# Antibody side-chain swaps against a Parcubacteria DUF5678 protein

The target is a DUF5678 domain-containing protein from the Parcubacteria group.

Target sequence: MSEKFIGKNIKLSLEFDRYLSKHPDTFKKIPKGACVVITVKGDDAFNRQSKILVDKTRTKTRKCIEARKEGSRWILQPSAV

Starting antibody Fv, numbered sequentially along each chain: VH: QVQLVQSGAEVKKPGSSVKVSCKASGGSASLGIISWVRQAPGQGLEWMGWILSSEPVTNYAQKFQGRVIITADESSNTAYMELNSLKSEDTAVYYCAKARSSIVPPPIPSHTLYMRIWGQGTMVTVSS VL: DIVLTQTPLSLPVSLGDQASISCRSSQSLEDGNRNNYLHWYLQKPGQSPKLLIYKVSNRASGVPDRFSGSGSGTDFTLKISRVEAEDLGVYFCSQSNIYYPPTFGAGTKLELK

Computed backbone of the complex, before any changes:
Amino acid sequence: MSEKFIGKNIKLSLEFDRYLSKHPDTFKKIPKGACVVITVKGDDAFNRQSKILVDKTRTKTRKCIEARKEGSRWILQPSAV
Amino acid sequence: QVQLVQSGAEVKKPGSSVKVSCKASGGSASLGIISWVRQAPGQGLEWMGWILSSEPVTNYAQKFQGRVIITADESSNTAYMELNSLKSEDTAVYYCAKARSSIVPPPIPSHTLYMRIWGQGTMVTVSS
Amino acid sequence: DIVLTQTPLSLPVSLGDQASISCRSSQSLEDGNRNNYLHWYLQKPGQSPKLLIYKVSNRASGVPDRFSGSGSGTDFTLKISRVEAEDLGVYFCSQSNIYYPPTFGAGTKLELK
């Protein structure tokens, strides 16, 4: 894991956490115990690394949700990983 | 080997401010994540905040929110911690430390930070 | 905030003794099957703290194998199999998760009898 990926992942993780605290309806859409993969529109290299990380560490029975940052908004969608 | 060298001791009056520097040097030195921790005489360790220098992103302990400003200058590999409105209970040794992040696996990715490399400390004495 | 309670606060020993230091957290540091948020630091007299153990049980570079960490959930232990003079000082446990403020235990002073 590169320092650049780790740093961006920390930044985006904190941003998503803050977003959820302000958007309880979005928080409700995340199943209890779901794995979350963080992605950002326009950064394919980061998104690939983020998906590889989650795929390596998740259990096979756990559903994953993609949290994708698009500008100032976060979009939740089912993840292929 | 990366080393962190801090600015020298300071004596301050109540109500003033202090700005402590923390320069990373040696090897292929980079700031990365710099954490600031203080230790009052005879006391334990108290976390003040950290900065992810490349973004940048800061995180402050609630106790210091509004009084502490942590910054980084990547061109000089130097982080700074400024503490305003000093009180006598702010008398302490102030440490900077370079943290390493380790991702904690699912269900939700999180990061644990542990301070691998510490500066030598800067004594700040606040007295009238 | 997560409170870390260390016991004992003072641990007098003779050189060669086995030593054991406890750290209990006010909340579980376990996430699923993981306990990767707890770390140990040693501060020798007159020195800066130094990382000793990270993520419960991993020794930092240069730390002798007489140091071991263990634990899960709320209960964590640092053991020293044979205390040497250079091991004297104050041991701090610490927890860190980017979503919460990092905190330290109050410290355990390992000192000669």

All structures and binding effects described here are computed, and none is measured.

## 1. Heavy S101H and light I98F

Heavy S101, in CDR-H3, grazes target I6 and I10, while light I98, in CDR-L3, rests against target I10 and L14. The variant ranks far lower than the reference (the best design so far, here the starting antibody). It has no reliable pose, perhaps because the added rings crowd the target helix.

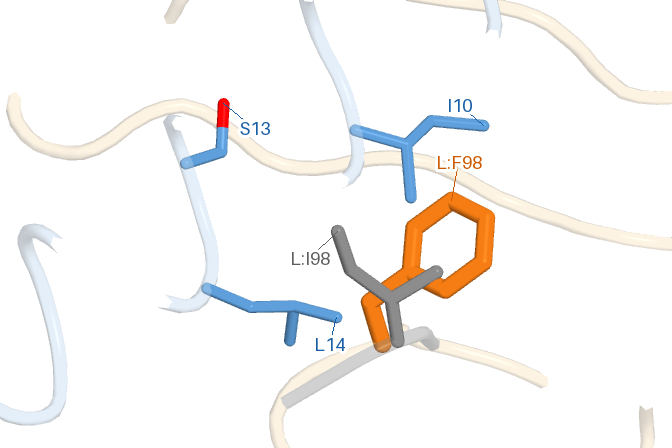
Light I98F beside target I10, S13 and L14, with the old side chain gray, the new one orange and target residues blue. In every panel, a dashed line is a polar contact in that particular model; only those that persist from model to model count as bonds in the text.

## 2. Heavy S30K, L52R and E55Y

Heavy S30 brushes target E3. In CDR-H2, L52 lies against target G7 and I10, and E55 forms a salt bridge with target K11. These swaps rank far lower, leaving the pose uncertain. Replacing an acid and adding positive charge near K11 may be unfavorable.

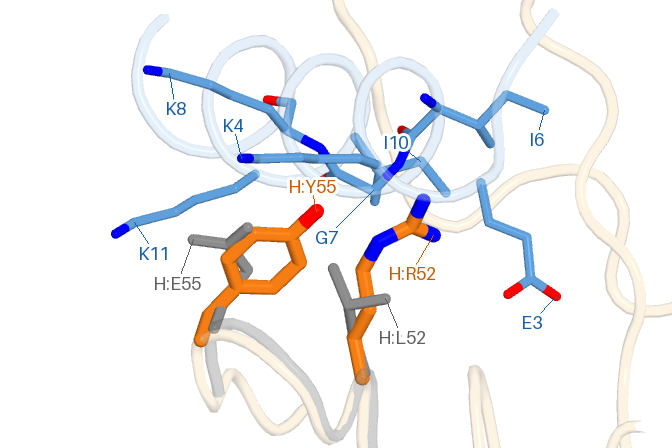
Heavy E55Y and L52R, laid onto the earlier pose, near target G7, I10 and K11.

## 3. Heavy I33R and P109I

Heavy I33, in CDR-H1, skims target I10, and heavy P109, in CDR-H3, contacts target V36. The pair ranks far lower, without a dependable pose. Arginine may suit this nonpolar surface poorly, or the loop may need proline's rigidity.

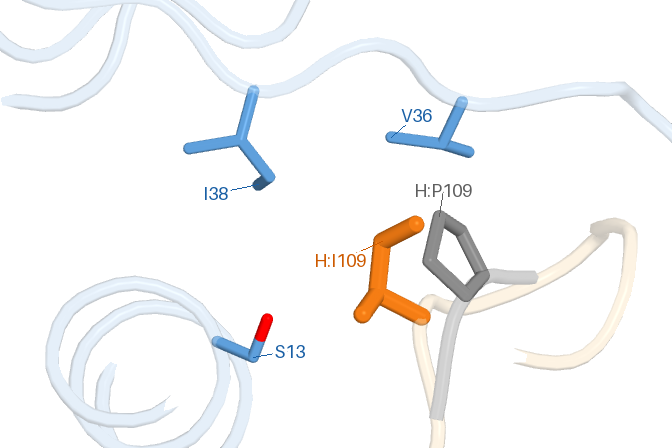
Heavy P109I with target S13, V36 and I38.

## 4. Heavy S101A and H111Y, light N33D

Heavy S101 grazes target I6 and I10, and heavy H111 hydrogen-bonds to target N9 while touching I10. Light N33, in CDR-L1, has no lasting contact. Ranking higher, this variant becomes the reference.

Heavy Y111 retains histidine's contacts and extends over target I6 and N9, light D33 pairs with target R62, and heavy A101 behaves much like serine. The broader ring, the new salt bridge or both could explain the gain.

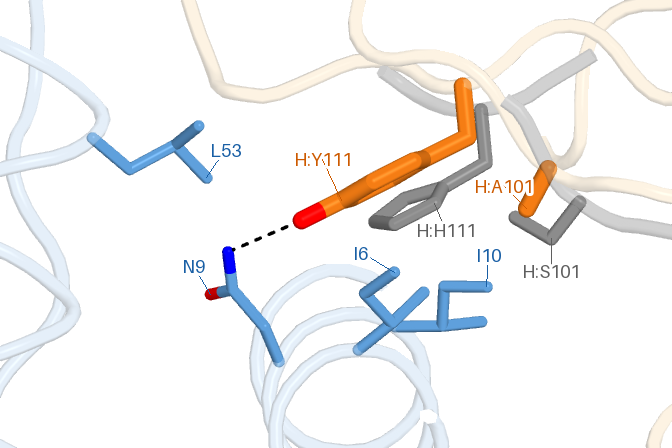
Heavy H111Y and S101A with target I6, N9 and I10.

## 5. Heavy I103L, I108R and Y111I

Within CDR-H3, heavy I103 meets target L53, I108 meets target V36, and Y111 covers target I6, N9 and I10. The result ranks lower. Heavy L103 adds target N9 and R108 forms a salt bridge with target D17, but I111 holds only I10. The new charge pair apparently cannot offset the lost packing and hydrogen bond.

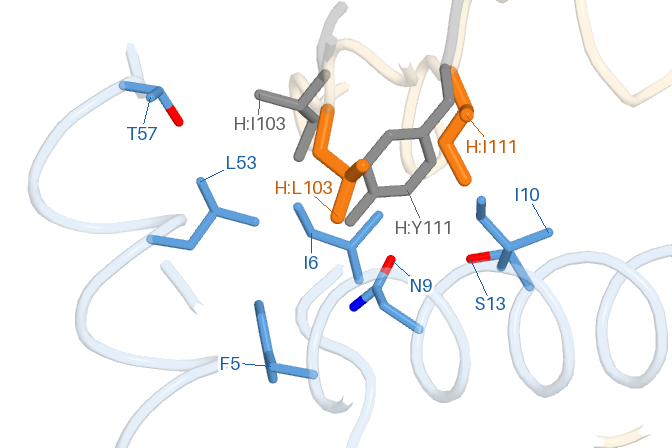
Heavy Y111I and I103L with target I6, N9, I10 and L53.

## 6. Heavy A29V and P107G

Heavy A29 makes no sustained contact, while the backbone of heavy P107 hydrogen-bonds to that of target V36. This design ranks higher and replaces the reference.

Heavy V29 stays clear of the target, but G107 bonds to both target A34 and V36. Heavy I108 gains target F16, and P106 loses target R58. Unlike proline, glycine has a backbone NH and bends freely, which plausibly improves pairing with the target strand, although the swaps are not tested separately.

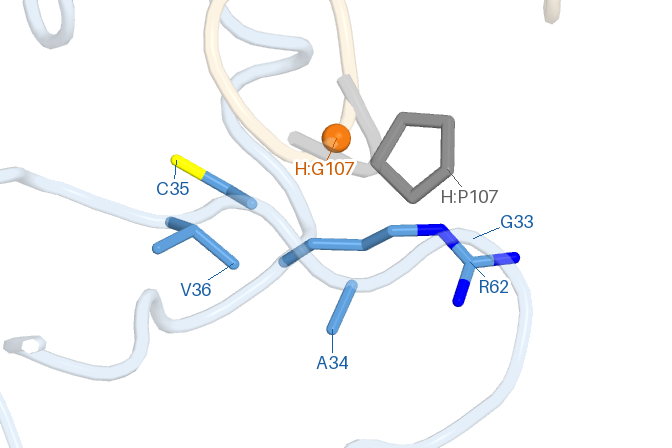
Heavy P107G with target A34, C35 and V36.

## 7. Heavy S30D and I33Y, light I98V

Heavy S30 now hydrogen-bonds to target E3, heavy I33 skims target I10, and light I98 contacts target I10 and L14. The combination ranks far lower, and its pose is unresolved. Repulsion between aspartate and E3, crowding by tyrosine and valine's shorter reach are all possible causes.

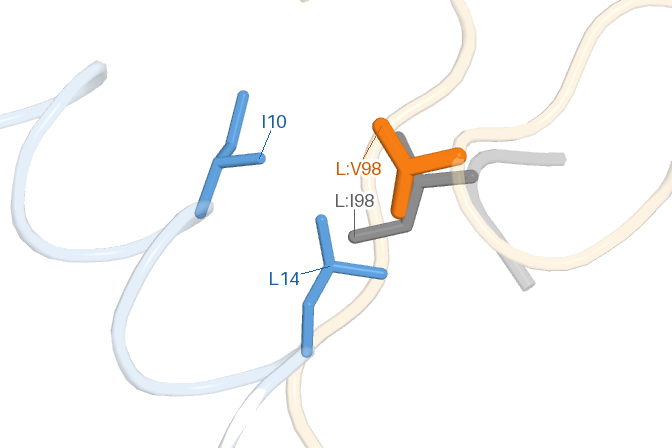
Light I98V with target I10 and L14.

## 8. Heavy I103L and P105G, light I98V

Heavy I103 rests on target L53 and T57, heavy P105 on T57, and light I98 on target I10 and L14. Together the swaps rank lower. Heavy L103 keeps its partners, but G105 disengages and light V98 only grazes the helix. Heavy G107 loses its bond to target A34, while P106 gains one to V36. Thinner nonpolar packing is a likely cost.

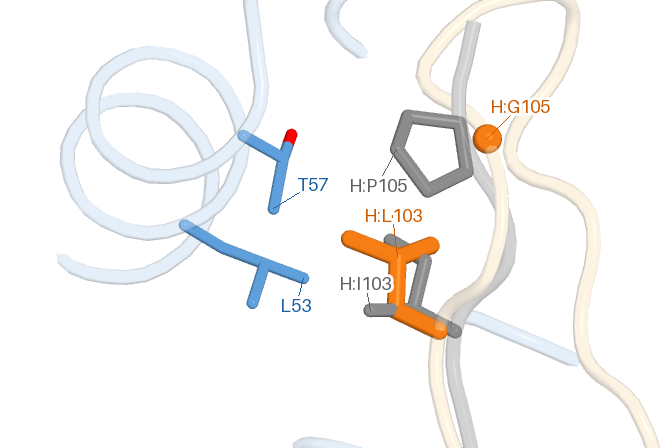
Heavy I103L and P105G with target L53 and T57.

## 9. Heavy P105I and G107Y, light Y99M

Heavy P105 touches target T57, heavy G107 pairs with target A34 and V36, and light Y99 spans target S13, L14 and D17. The variant ranks far lower than the reference.

Light M99 preserves those contacts, but heavy I105 leaves T57. Heavy Y107 touches target C35 and forfeits the A34 bond, and a salt bridge between heavy K98 and target E3 disappears. The added bulk may distort CDR-H3.

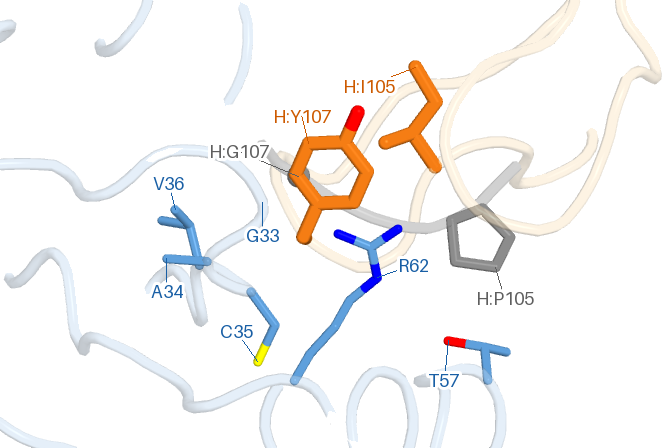
Heavy G107Y and P105I with target A34, C35, V36 and T57.

## 10. Heavy I103T, I108N and Y111M

Heavy I103 contacts target L53 and T57, I108 now lies against target F16 and L20, and Y111 covers target I6, N9 and I10. This trial ranks far lower, and the pose shifts.

Heavy T103 keeps only L53, N108 moves to target N9, V36 and V54, and M111 loses I6 and the N9 hydrogen bond. Links to target E3, A34 and T57 also vanish. The smaller, polar residues at 103 and 108 probably anchor the loop poorly.

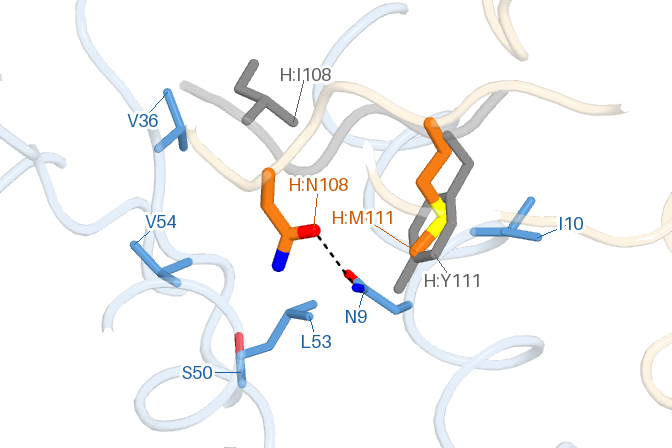
Heavy I108N and Y111M, with the old binder laid onto the new pose, near target N9, I10, V36 and V54.

## 11. Heavy P105G and G107T

Heavy P105 touches target T57, and G107 bonds to the backbone of target A34 and V36. The ranking is about level, so the reference stands. Heavy G105 disengages and T107 touches target G33 instead, but P106 takes over the V36 bond and meets target T57 and R58. The neighboring proline seems to compensate.

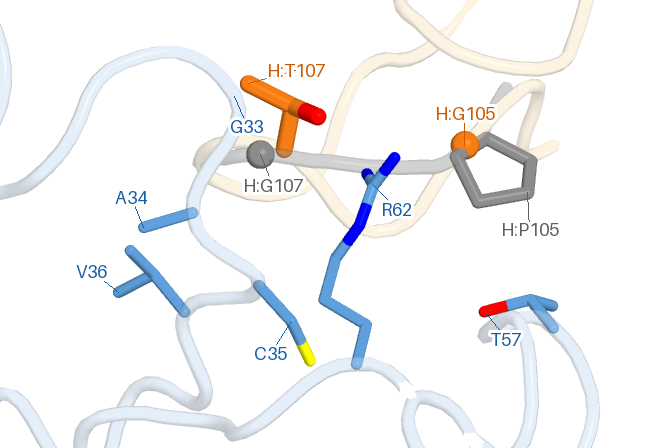
Heavy G107T and P105G with target G33, A34, V36 and T57.

## 12. Heavy L52H and light Y99Q

Heavy L52 lies against target G7 and I10, and light Y99 spans target S13, L14 and D17. The design ranks lower.

Heavy H52 leaves I10 and hydrogen-bonds to target E3, which loses heavy S30 and K98. Light Q99 retains only D17, and heavy Y111 loses target I6. New contacts from heavy W50, E55 and P109 apparently do not make up the difference.

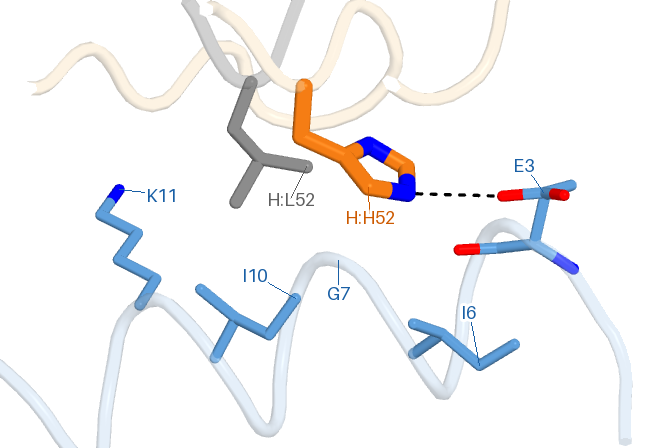
Heavy L52H with target E3, I6, G7 and I10.

## 13. Heavy T58I and I103F

Heavy T58, in CDR-H2, has no persistent contact, whereas heavy I103 rests on target L53 and T57. The pair ranks higher and is adopted as the reference. Heavy I58 remains off the target, F103 keeps the same partners, and P106 gains target R62. The ring may cover this helix more fully, though an indirect effect of I58 is possible.

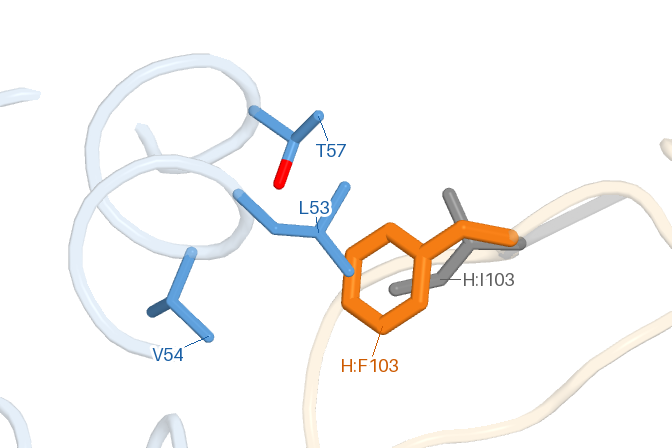
Heavy I103F with target L53, V54 and T57.

## 14. Heavy Y111P and light R34V

Heavy Y111 covers target I6, N9 and I10, while light R34, in CDR-L1, holds no stable contact. These swaps rank far lower. Light V34 is likewise uninvolved, and heavy P111 merely brushes I10. Heavy F103 leaves target T57 for I6 and N9, and heavy K98 loses target E3. Removing tyrosine probably leaves a gap that rearranges the loop.

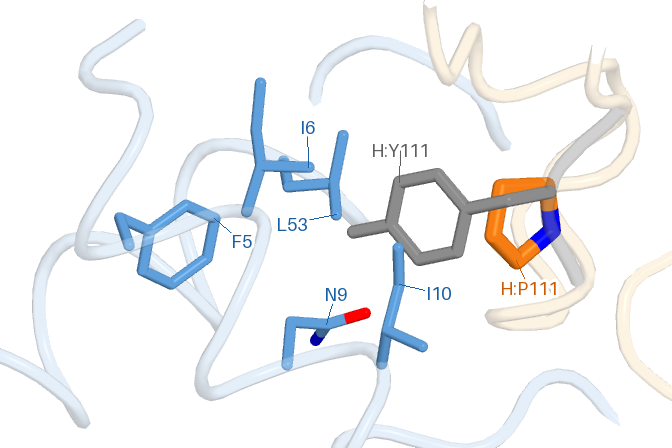
Heavy Y111P with target I6, N9 and I10.

## 15. Heavy Y111L and light Y99H

Heavy Y111 covers target I6, N9 and I10, and light Y99 spans target S13, L14 and D17. The variant ranks far lower.

Heavy L111 holds only I10. Light H99 hydrogen-bonds to D17 but releases L14, which heavy W50 picks up. Heavy K98, F103 and P106 lose target E3, T57 and R62, respectively, though P106 gains R58. Both tyrosines may supply coverage that smaller side chains lack.

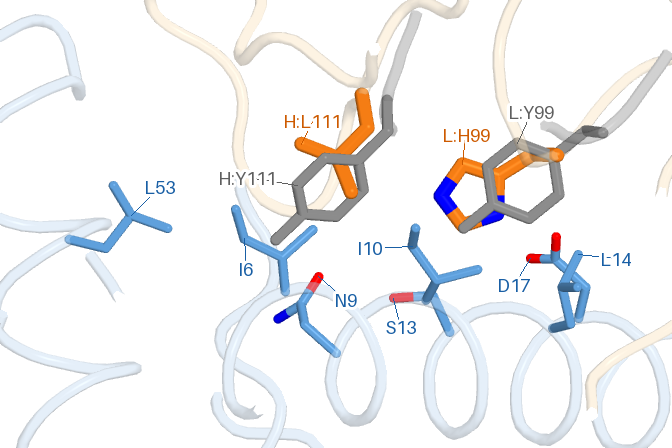
Heavy Y111L and light Y99H with target I6, N9, I10, S13, L14 and D17.

## What the target wants from a binder

The best design comes from trial 13 and ranks far higher than the start, with a confidently predicted interface. It carries heavy A29V, T58I, S101A, I103F, P107G and H111Y, plus light N33D, whose salt bridge to target R62 is absent from the final model.

Final sequence: VH: QVQLVQSGAEVKKPGSSVKVSCKASGGSVSLGIISWVRQAPGQGLEWMGWILSSEPVINYAQKFQGRVIITADESSNTAYMELNSLKSEDTAVYYCAKARASFVPPGIPSYTLYMRIWGQGTMVTVSS VL: DIVLTQTPLSLPVSLGDQASISCRSSQSLEDGDRNNYLHWYLQKPGQSPKLLIYKVSNRASGVPDRFSGSGSGTDFTLKISRVEAEDLGVYFCSQSNIYYPPTFGAGTKLELK

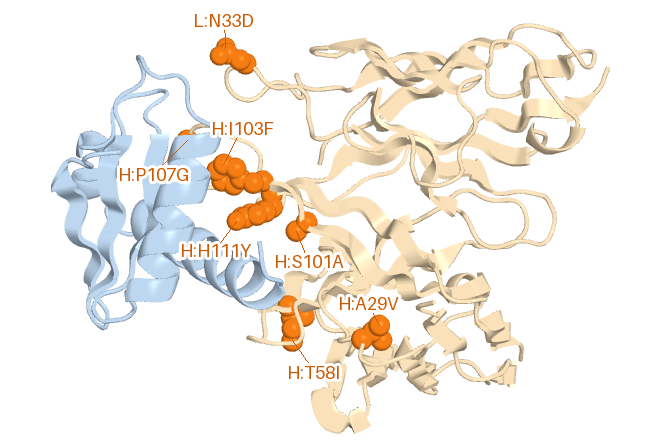
The final complex, with the target pale blue, the binder pale orange and side chains that differ from the start as orange spheres.

Every trial combines swaps, so individual preferences are inferences. Along the target's N-terminal helix, the predictions favor broad coverage: tyrosine at heavy 111 over target I6, N9 and I10, leucine at heavy 52, isoleucine at light 98 and tyrosine at light 99. Polar partners flank this patch, with heavy S30 and K98 at target E3 and heavy E55 at target K11.

Elsewhere, they favor phenylalanine at heavy 103 against target L53 and T57, and nonpolar heavy I108 and P109 against target F16, L20, V36 and I38. Glycine at heavy 107 suits backbone pairing with the target strand, although threonine is tolerated alongside P105G.

The predictions argue against nonaromatic residues at heavy 111, bulky or charged replacements at heavy 33, and trading nonpolar packing for polar contacts at heavy 52 and 108 or light 99.